# Mutating a minibinder against an archaeal bacteriohemerythrin

The binder covered a helical surface of an archaeal bacteriohemerythrin, where exposed hydrophobic side chains lay among polar and charged ones. Every structure and outcome described here came from computation, and none was measured.

Target sequence: MSVRIVEIDEQHKGWLELVNYLYHSMRDGRSQEALALALKEMVDYSNNHFATEERLMKKYHYPHLELHRNEHESFRAKVRGYVENYNKENMVLAMDVVQFMSTWILNHIRTVDKGYSNYLIDKGIIRR

Starting binder, 90 residues: DMTLKEKIDELAKKITGPYADKAKDILEKIVDDIENFDGDKDAIIDNAQAGLDKARDIIFDSGDMSDEVEDLYLEIYYEILELLFRLALQ

Here is the predicted structure of the unmutated complex.
Amino acid sequence: MSVRIVEIDEQHKGWLELVNYLYHSMRDGRSQEALALALKEMVDYSNNHFATEERLMKKYHYPHLELHRNEHESFRAKVRGYVENYNKENMVLAMDVVQFMSTWILNHIRTVDKGYSNYLIDKGIIRR
Amino acid sequence: DMTLKEKIDELAKKITGPYADKAKDILEKIVDDIENFDGDKDAIIDNAQAGLDKARDIIFDSGDMSDEVEDLYLEIYYEILELLFRLALQ
């Protein structure tokens, strides 16, 4: 397992389940209102996940916490664009959201593994 | 149920010939690299993400990105995504 923090690992899996739900909602032809609700749930989940990561990184004095916070803010800015498009056009760009979320979370897991998990291993807080 | 490579074949049938070959080659290479995984998961994930974007651009440039083609591309994309997530979480 590349990421060794159980709470963060569980949240990464939960996030994938929400992306899967949006994908299937689009394929099943669900209403734009239902797709917008799914998008809102993904936004809420990601903010809770970011809060968990930042709290743990602060607890263990991770030196790159601010860089990681900047990555979270970049994500929020992009997601605001999808939400604004729904508010203006009454349309969720579901394919774009699925592709963005999938790409972002994949790279995010790798960043946590290479940065934060390795930091904790080097400090003897978790095992390799 | 159709395999991922069979879905890629079906996608290629719906695209103008030269664009079909390019998109199919890219998508099949992604699947082959994942199936033949030999420990460098970062390279596989990077190449897969770039390949998916390139394949989408090729299909779009063909002028054949109907709703049907887009749905099939997204199905292929999602299946590849699930494989990549399993790889990343190992």

The binder's third and fourth helices faced two stretches of the target, roughly His12 to Arg27 and Met95 to Lys114. A script chose the mutations, all in the binder, and each mutant was built from and compared with the running best, initially the starting design.

## 1. Tyrosine 77 to phenylalanine

Tyr77, on the fourth helix, lay against target Gln99 and Ser102 and hydrogen-bonded to the Gln99 backbone. Predicted affinity held about level, so the running best stayed as it was. Phenylalanine touched both residues without the hydrogen bond, suggesting that the hydroxyl was dispensable.

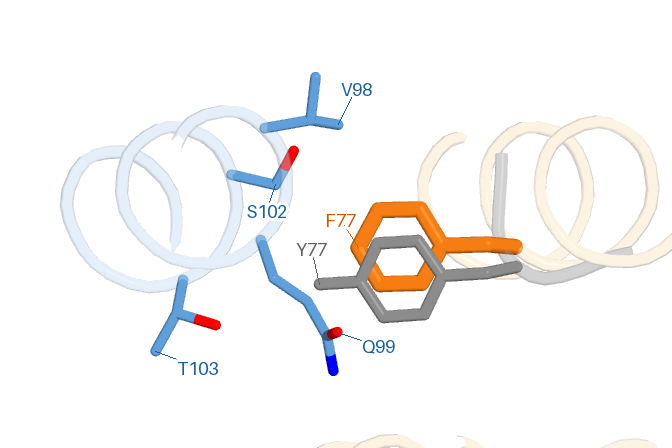
Tyrosine 77 to phenylalanine, with the old side chain gray, the new one orange, and target residues including Gln99 and Ser102 blue. Here and below, any dashes link polar atoms that lie close in one sampled model; the discussion ignores those that don't recur across predictions.

## 2. Glutamate 70 to aspartate and tyrosine 78 to lysine

On the fourth helix, Glu70 touched target Met95, while Tyr78 met Asn20 and Tyr23 and hydrogen-bonded to Asn20. Predicted affinity fell, and the mutant could not be placed reliably on the target. Losing the aromatic ring was a plausible cause, but the shorter acid may also have contributed.

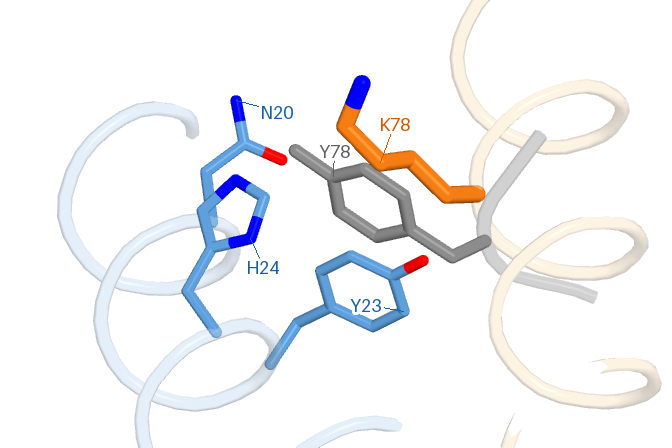
Tyrosine 78 to lysine, near target Asn20 and Tyr23.

## 3. Phenylalanine 85 to tyrosine

Phe85, further along that helix, rested against target Leu16, Ile105 and Leu106. The mutation lowered predicted affinity and left the binding geometry uncertain. An added hydroxyl probably had no good partner among these hydrocarbon side chains.

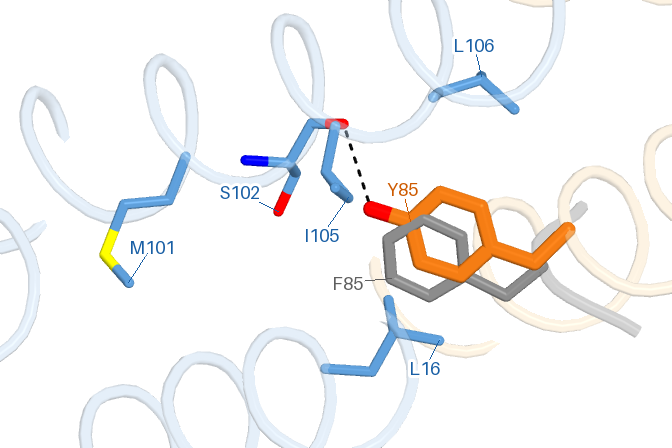
Phenylalanine 85 to tyrosine, near target Leu16, Ile105 and Leu106.

## 4. Tyrosine 73 to lysine

Tyr73, also on the fourth helix, covered target Met95 and hydrogen-bonded to Gln99. With lysine, predicted affinity dropped, and no dependable complex emerged. A flexible, charged chain was presumably a poor substitute for a ring against methionine.

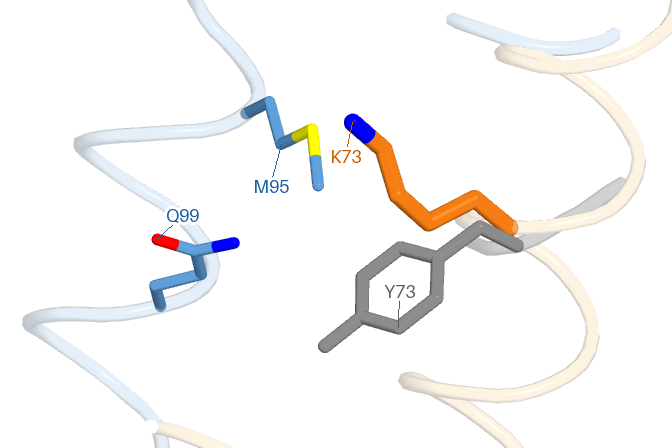
Tyrosine 73 to lysine, beside target Met95 and Gln99.

## 5. Isoleucine 45 to arginine

Ile45, on the third helix, leaned against target Arg110. Predicted affinity fell, with the binder's position left unresolved. Placing one positive charge beside another may have caused repulsion.

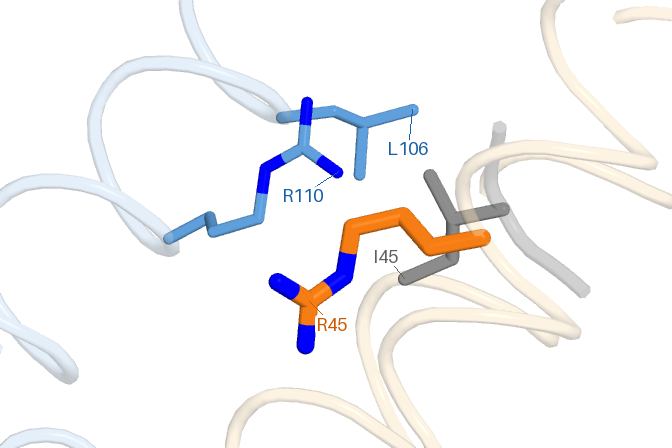
Isoleucine 45 to arginine, near target Leu106 and Arg110.

## 6. Arginine 56 to glycine and glutamate 70 to aspartate

Arg56, on the third helix, touched target Met95, hydrogen-bonded to Gln99 and formed a salt bridge with Asp96. Glu70 also met Met95. Predicted affinity fell sharply, and the placement was unreliable. Glycine could make none of those side-chain contacts and tends to loosen helices, although its effect was not separated from that of aspartate.

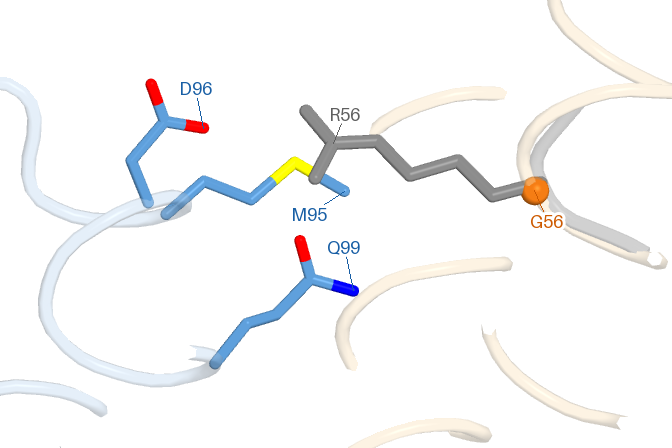
Arginine 56 to glycine, overlaid on the earlier design's pose beside target Met95, Asp96 and Gln99.

## 7. Leucine 84 to glutamate

Leu84, on the fourth helix, sat against target Leu106. A large fall in predicted affinity followed, with no trustworthy arrangement of the two chains. Burying a carboxylate against leucine would probably have cost its hydration with little in return.

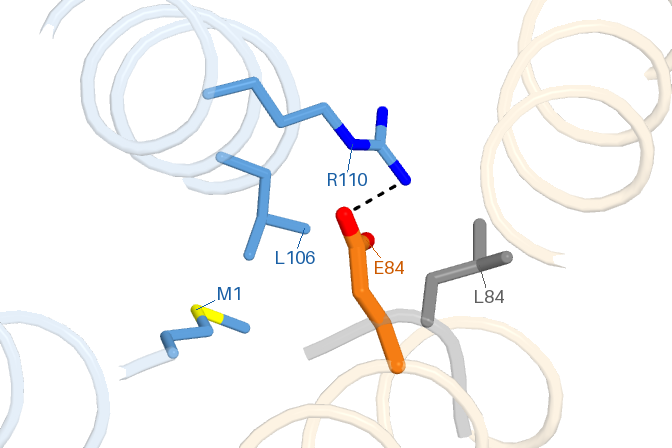
Leucine 84 to glutamate, near target Leu106 and Arg110.

## 8. Tyrosine 77 to lysine and leucine 81 to phenylalanine

Tyr77 contacted target Gln99 and Ser102, and Leu81, one turn along, contacted Ser102 and Leu106. Predicted affinity rose, and this mutant became the running best.

Phe81 kept the leucine's contacts and also reached target Leu16 and Ile105, spanning both stretches of the site. Lys77 only grazed Gln99, and binder Arg56 lost its hydrogen bond to that residue. Fuller hydrophobic coverage by the ring seemed the likelier benefit, though the two mutations were not tested apart.

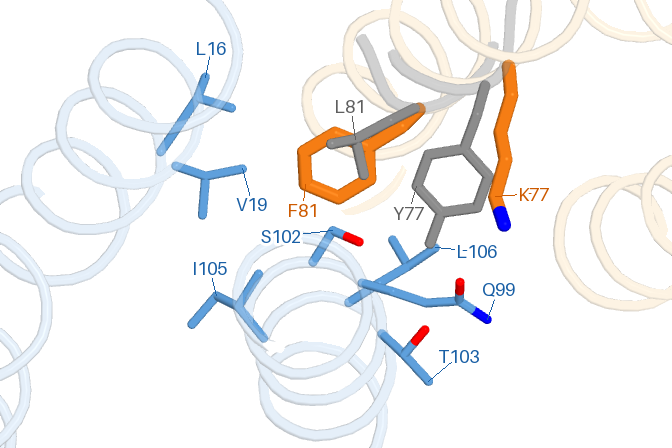
Leucine 81 to phenylalanine and tyrosine 77 to lysine, near target Leu16, Gln99, Ser102, Ile105 and Leu106.

## 9. Isoleucine 45 to glutamine and phenylalanine 81 to tyrosine

In the running best, Ile45 touched target Leu106 and Arg110, and Phe81 touched Leu16, Ser102, Ile105 and Leu106. The pair reduced predicted affinity.

Gln45 hydrogen-bonded to target Asn107 but left Arg110, while Tyr81 hydrogen-bonded to Gln99 but left Leu16 and Ile105. The new polar contacts apparently did not repay the lost packing, though either mutation could have been responsible.

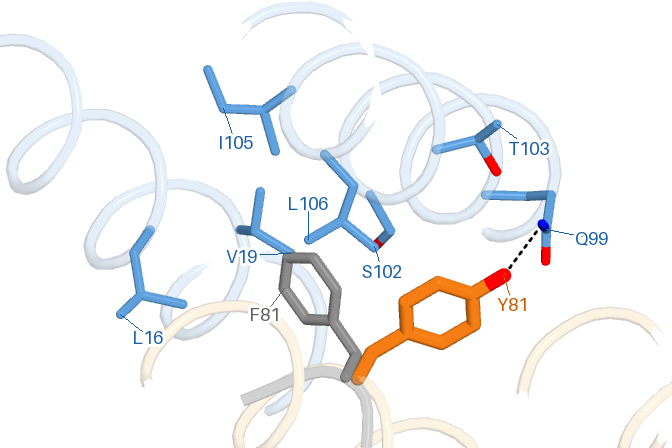
Phenylalanine 81 to tyrosine, among target Leu16, Gln99, Ser102, Ile105 and Leu106.

## 10. Alanine 20 to glycine and leucine 89 to aspartate

Binder Ala20, on the second helix, had no consistent target contact. Leu89, at the end of the fourth, lay against target Lys13 and Ile109. Predicted affinity fell steeply, and the complex was poorly defined. Aspartate may have disrupted a hydrophobic contact, and glycine may have weakened the binder's fold.

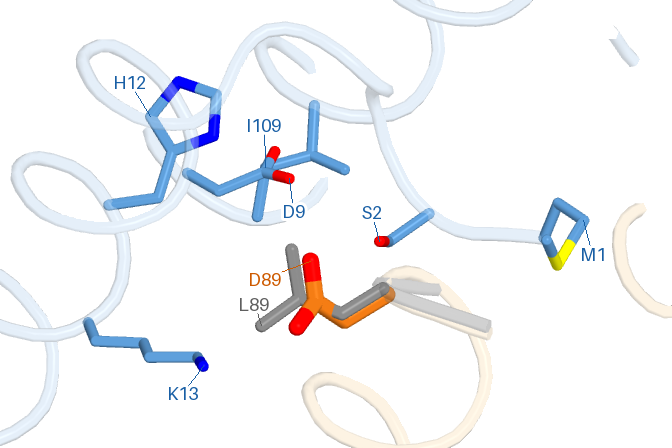
Leucine 89 to aspartate, near target Lys13 and Ile109.

## 11. Leucine 89 to valine

This mutation shortened the side chain that met target Lys13 and Ile109. Predicted affinity declined. Valine only brushed Ile109 and no longer reached Lys13, so the position seemed to need length as well as hydrophobicity.

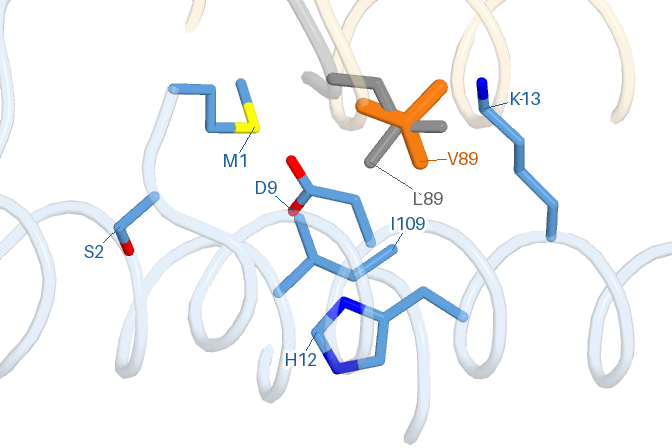
Leucine 89 to valine, near target Lys13 and Ile109.

## 12. Glutamate 82 to aspartate and leucine 89 to aspartate

Glu82, on the fourth helix, had marginal contact with target Asn20, and Leu89 met Lys13 and Ile109. Predicted affinity dropped far below the running best, with no convincing placement. Asp89 was shared with mutant 10, which made it the main suspect, although it was never tested alone.

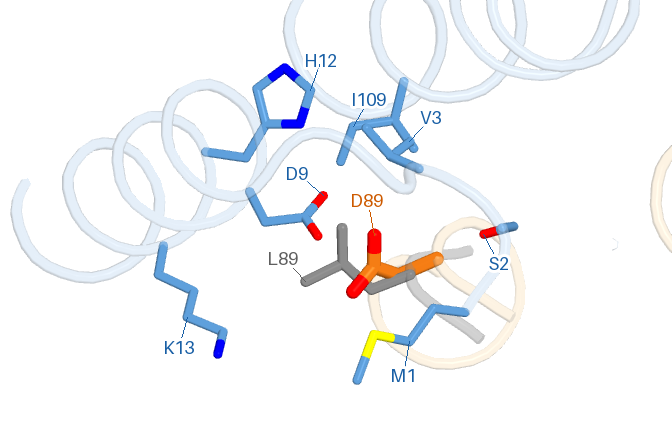
Leucine 89 to aspartate, with target His12, Lys13 and Ile109.

## 13. Leucine 74 to alanine and tyrosine 78 to glutamate

Leu74, on the fourth helix, touched target Met95, and Tyr78 now lay against Tyr23, Met95 and Val98. There was a large fall in predicted affinity, and the docking was uncertain. Together the mutations removed bulk and brought a charge to a largely nonpolar patch, either of which could have hurt.

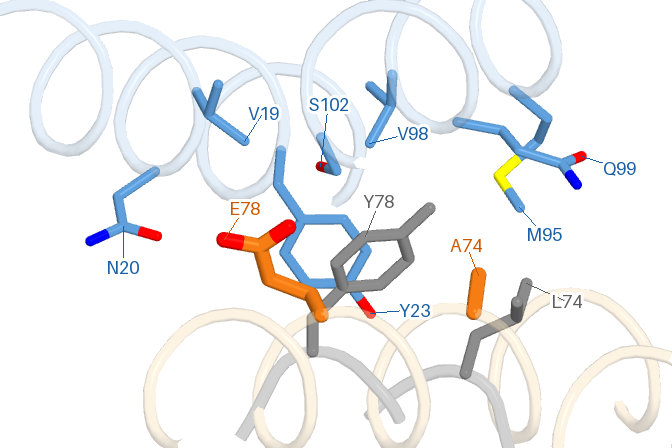
Leucine 74 to alanine and tyrosine 78 to glutamate, near target Tyr23, Met95 and Val98.

## 14. Glutamate 75 to aspartate

Glu75, on the fourth helix, formed a salt bridge with target Arg27 and hydrogen-bonded to Tyr23 through its own backbone. Predicted affinity rose, making this mutant the running best.

Aspartate kept both interactions and added a side-chain hydrogen bond to Tyr23. Nearby, binder Asp71 came against target Arg27, and binder Leu74 against target Tyr23. The shorter acid probably let this edge of the interface fit more closely.

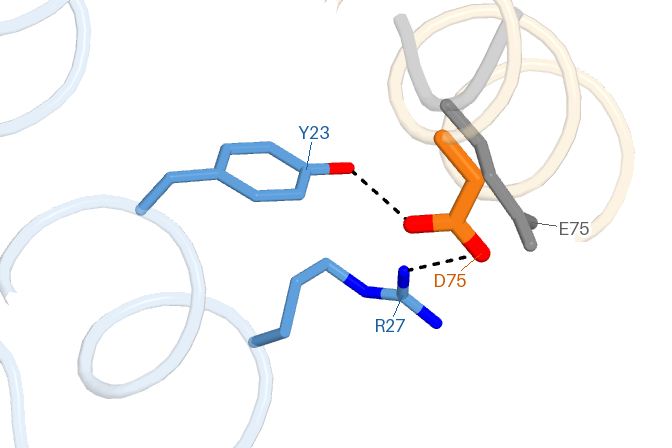
Glutamate 75 to aspartate, beside target Tyr23 and Arg27.

## 15. Aspartate 75 to lysine

Asp75 hydrogen-bonded to target Tyr23 and paired with Arg27. Reversing its charge sent predicted affinity sharply down. Lysine kept the backbone hydrogen bond but set a positive charge beside Arg27, and the contacts just gained by binder Asp71 and Leu74 disappeared. Trading a salt bridge for repulsion was the likely cause.

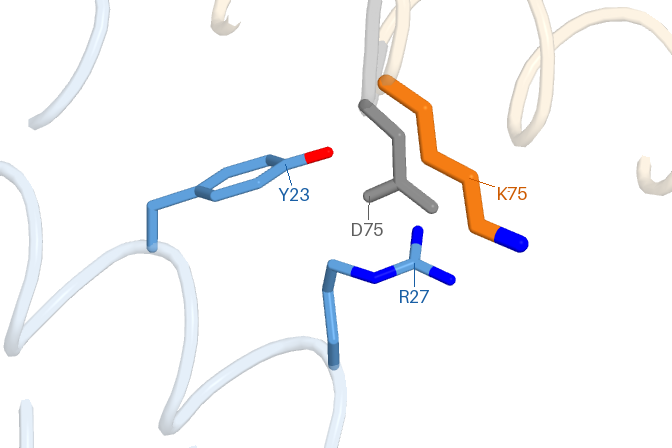
Aspartate 75 to lysine, beside target Tyr23 and Arg27.

## 16. Phenylalanine 85 to glutamate

Phe85 now sat among target His12, Lys13, Leu16, Ile105 and Ile109. Predicted affinity fell a long way, and no reliable binding mode was found. Together with the tyrosine result, this suggested that the site favored a wholly nonpolar side chain, despite the nearby lysine.

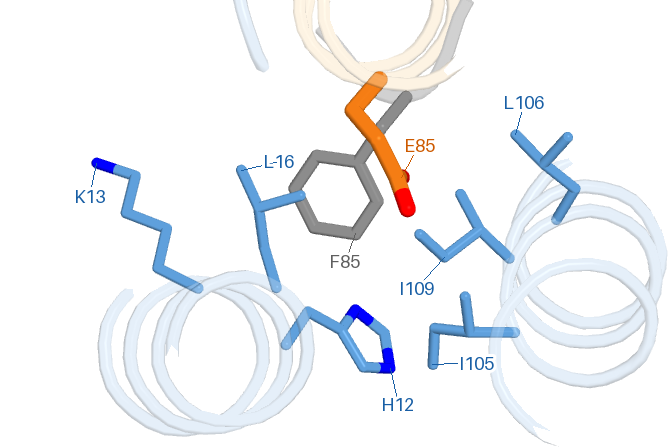
Phenylalanine 85 to glutamate, overlaid on the earlier design's pose near target His12, Lys13, Leu16, Ile105 and Ile109.

## 17. Aspartate 42 to tryptophan and methionine 65 to leucine

Asp42, on the third helix, formed salt bridges with target Arg110 and Lys114 and a backbone hydrogen bond to Arg110. Met65, in a loop, had no persistent target contact. Predicted affinity rose, and both mutations entered the running best.

Trp42 lay across target Ile109, Arg110 and Lys114 and hydrogen-bonded to Asp113. Arginine and lysine have long hydrocarbon stems, and covering these may have outweighed the exposed salt bridges. Leu65 made no steady target contact either, but an indirect contribution could not be excluded.

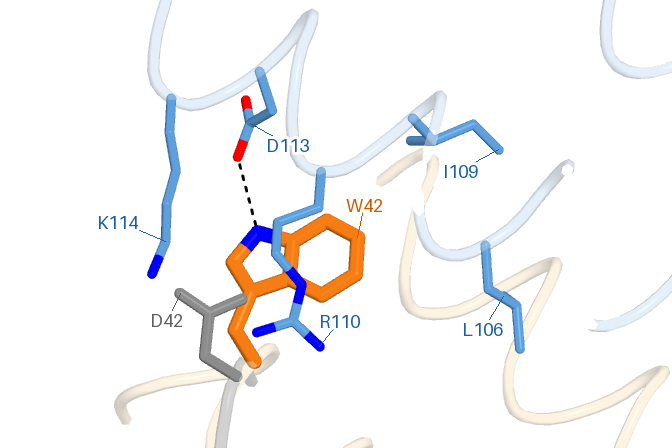
Aspartate 42 to tryptophan, near target Ile109, Arg110, Asp113 and Lys114.

## 18. Lysine 77 to tyrosine

Lys77 now hydrogen-bonded to target Gln99. Returning to the original residue raised predicted affinity and gave a new running best.

The ring covered target Val98, Gln99 and Ser102, and binder Arg56 regained its salt bridge to Asp96 and hydrogen bond to Gln99. An aromatic side chain seemed to suit this position, consistent with mutant 1. The result also suggested that Phe81 had driven the gain in mutant 8.

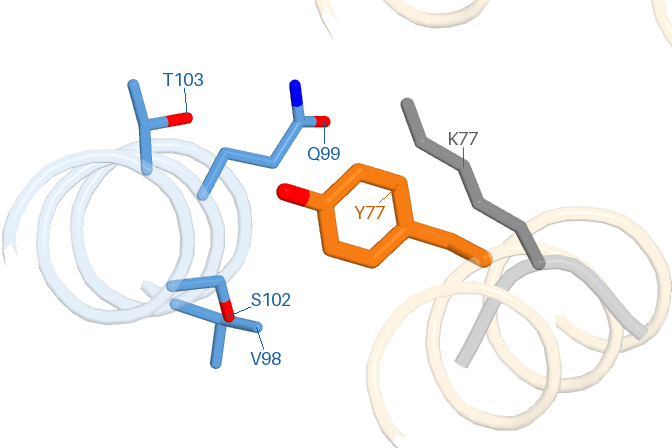
Lysine 77 to tyrosine, beside target Val98, Gln99 and Ser102.

## 19. Alanine 88 to lysine

Ala88, late in the fourth helix, lightly touched target Leu106 and Ile109. Predicted affinity fell heavily. Lysine lay against Ile109, while binder Leu74 shifted from target Met95 to Val98. These modest changes did not explain so large a fall, though a charge beside the hydrophobic patch may have been costly.

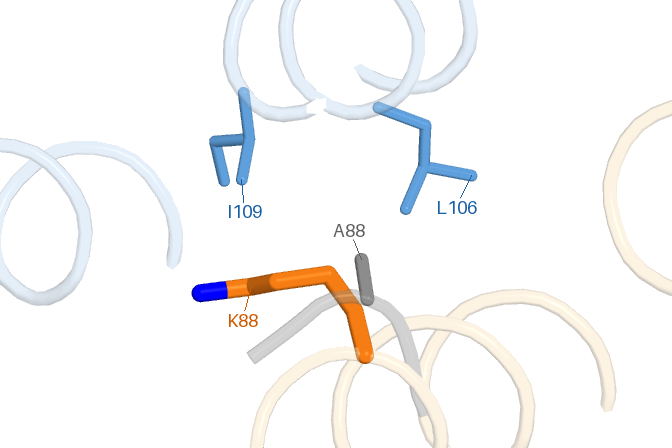
Alanine 88 to lysine, near target Leu106 and Ile109.

## The final design and what the target favored

Mutant 18 was the best overall, with a confidently modelled interface and predicted affinity far above the start. It carried aspartate 42 to tryptophan, methionine 65 to leucine, glutamate 75 to aspartate and leucine 81 to phenylalanine.

Final sequence: DMTLKEKIDELAKKITGPYADKAKDILEKIVDDIENFDGDKWAIIDNAQAGLDKARDIIFDSGDLSDEVEDLYLDIYYEIFELLFRLALQ

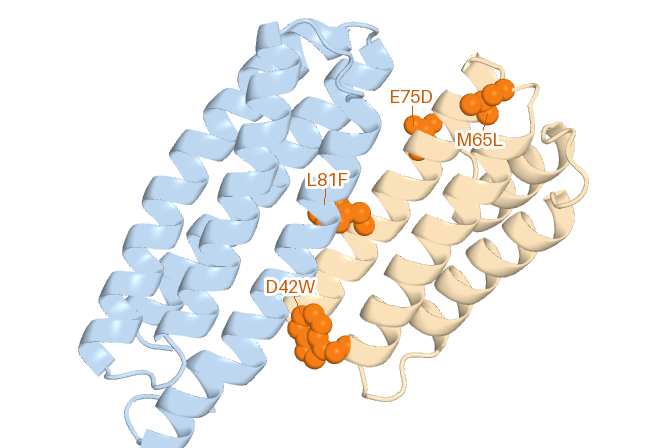
The final complex, with the target pale blue, the binder pale orange, and side chains that differ from the start as orange spheres.

The predictions favored a nonpolar face on the binder's fourth helix. Phe81, Leu84, Phe85 and Leu89 covered the target patch formed by Leu16, Ile105, Leu106 and Ile109. Aromatic rings at binder positions 73, 77 and 78, with Leu74, extended that coverage toward target Val19, Tyr23, Met95 and Val98.

At the edges, the favored design matched charges, with binder Asp71 and Asp75 against target Arg27, binder Asp46 against target Arg110, and binder Arg56 against target Asp96. A short acid did best at position 75, while position 42 accommodated a broad tryptophan over target Ile109, Arg110 and Lys114.

The predictions argued against charges at binder positions 84, 85 and 88, a hydroxyl at 85, a shorter side chain at 89, and lysine in place of the rings at 73 and 77. They also disfavored positive residues at 45 and 75, where the binder faced the target's arginines.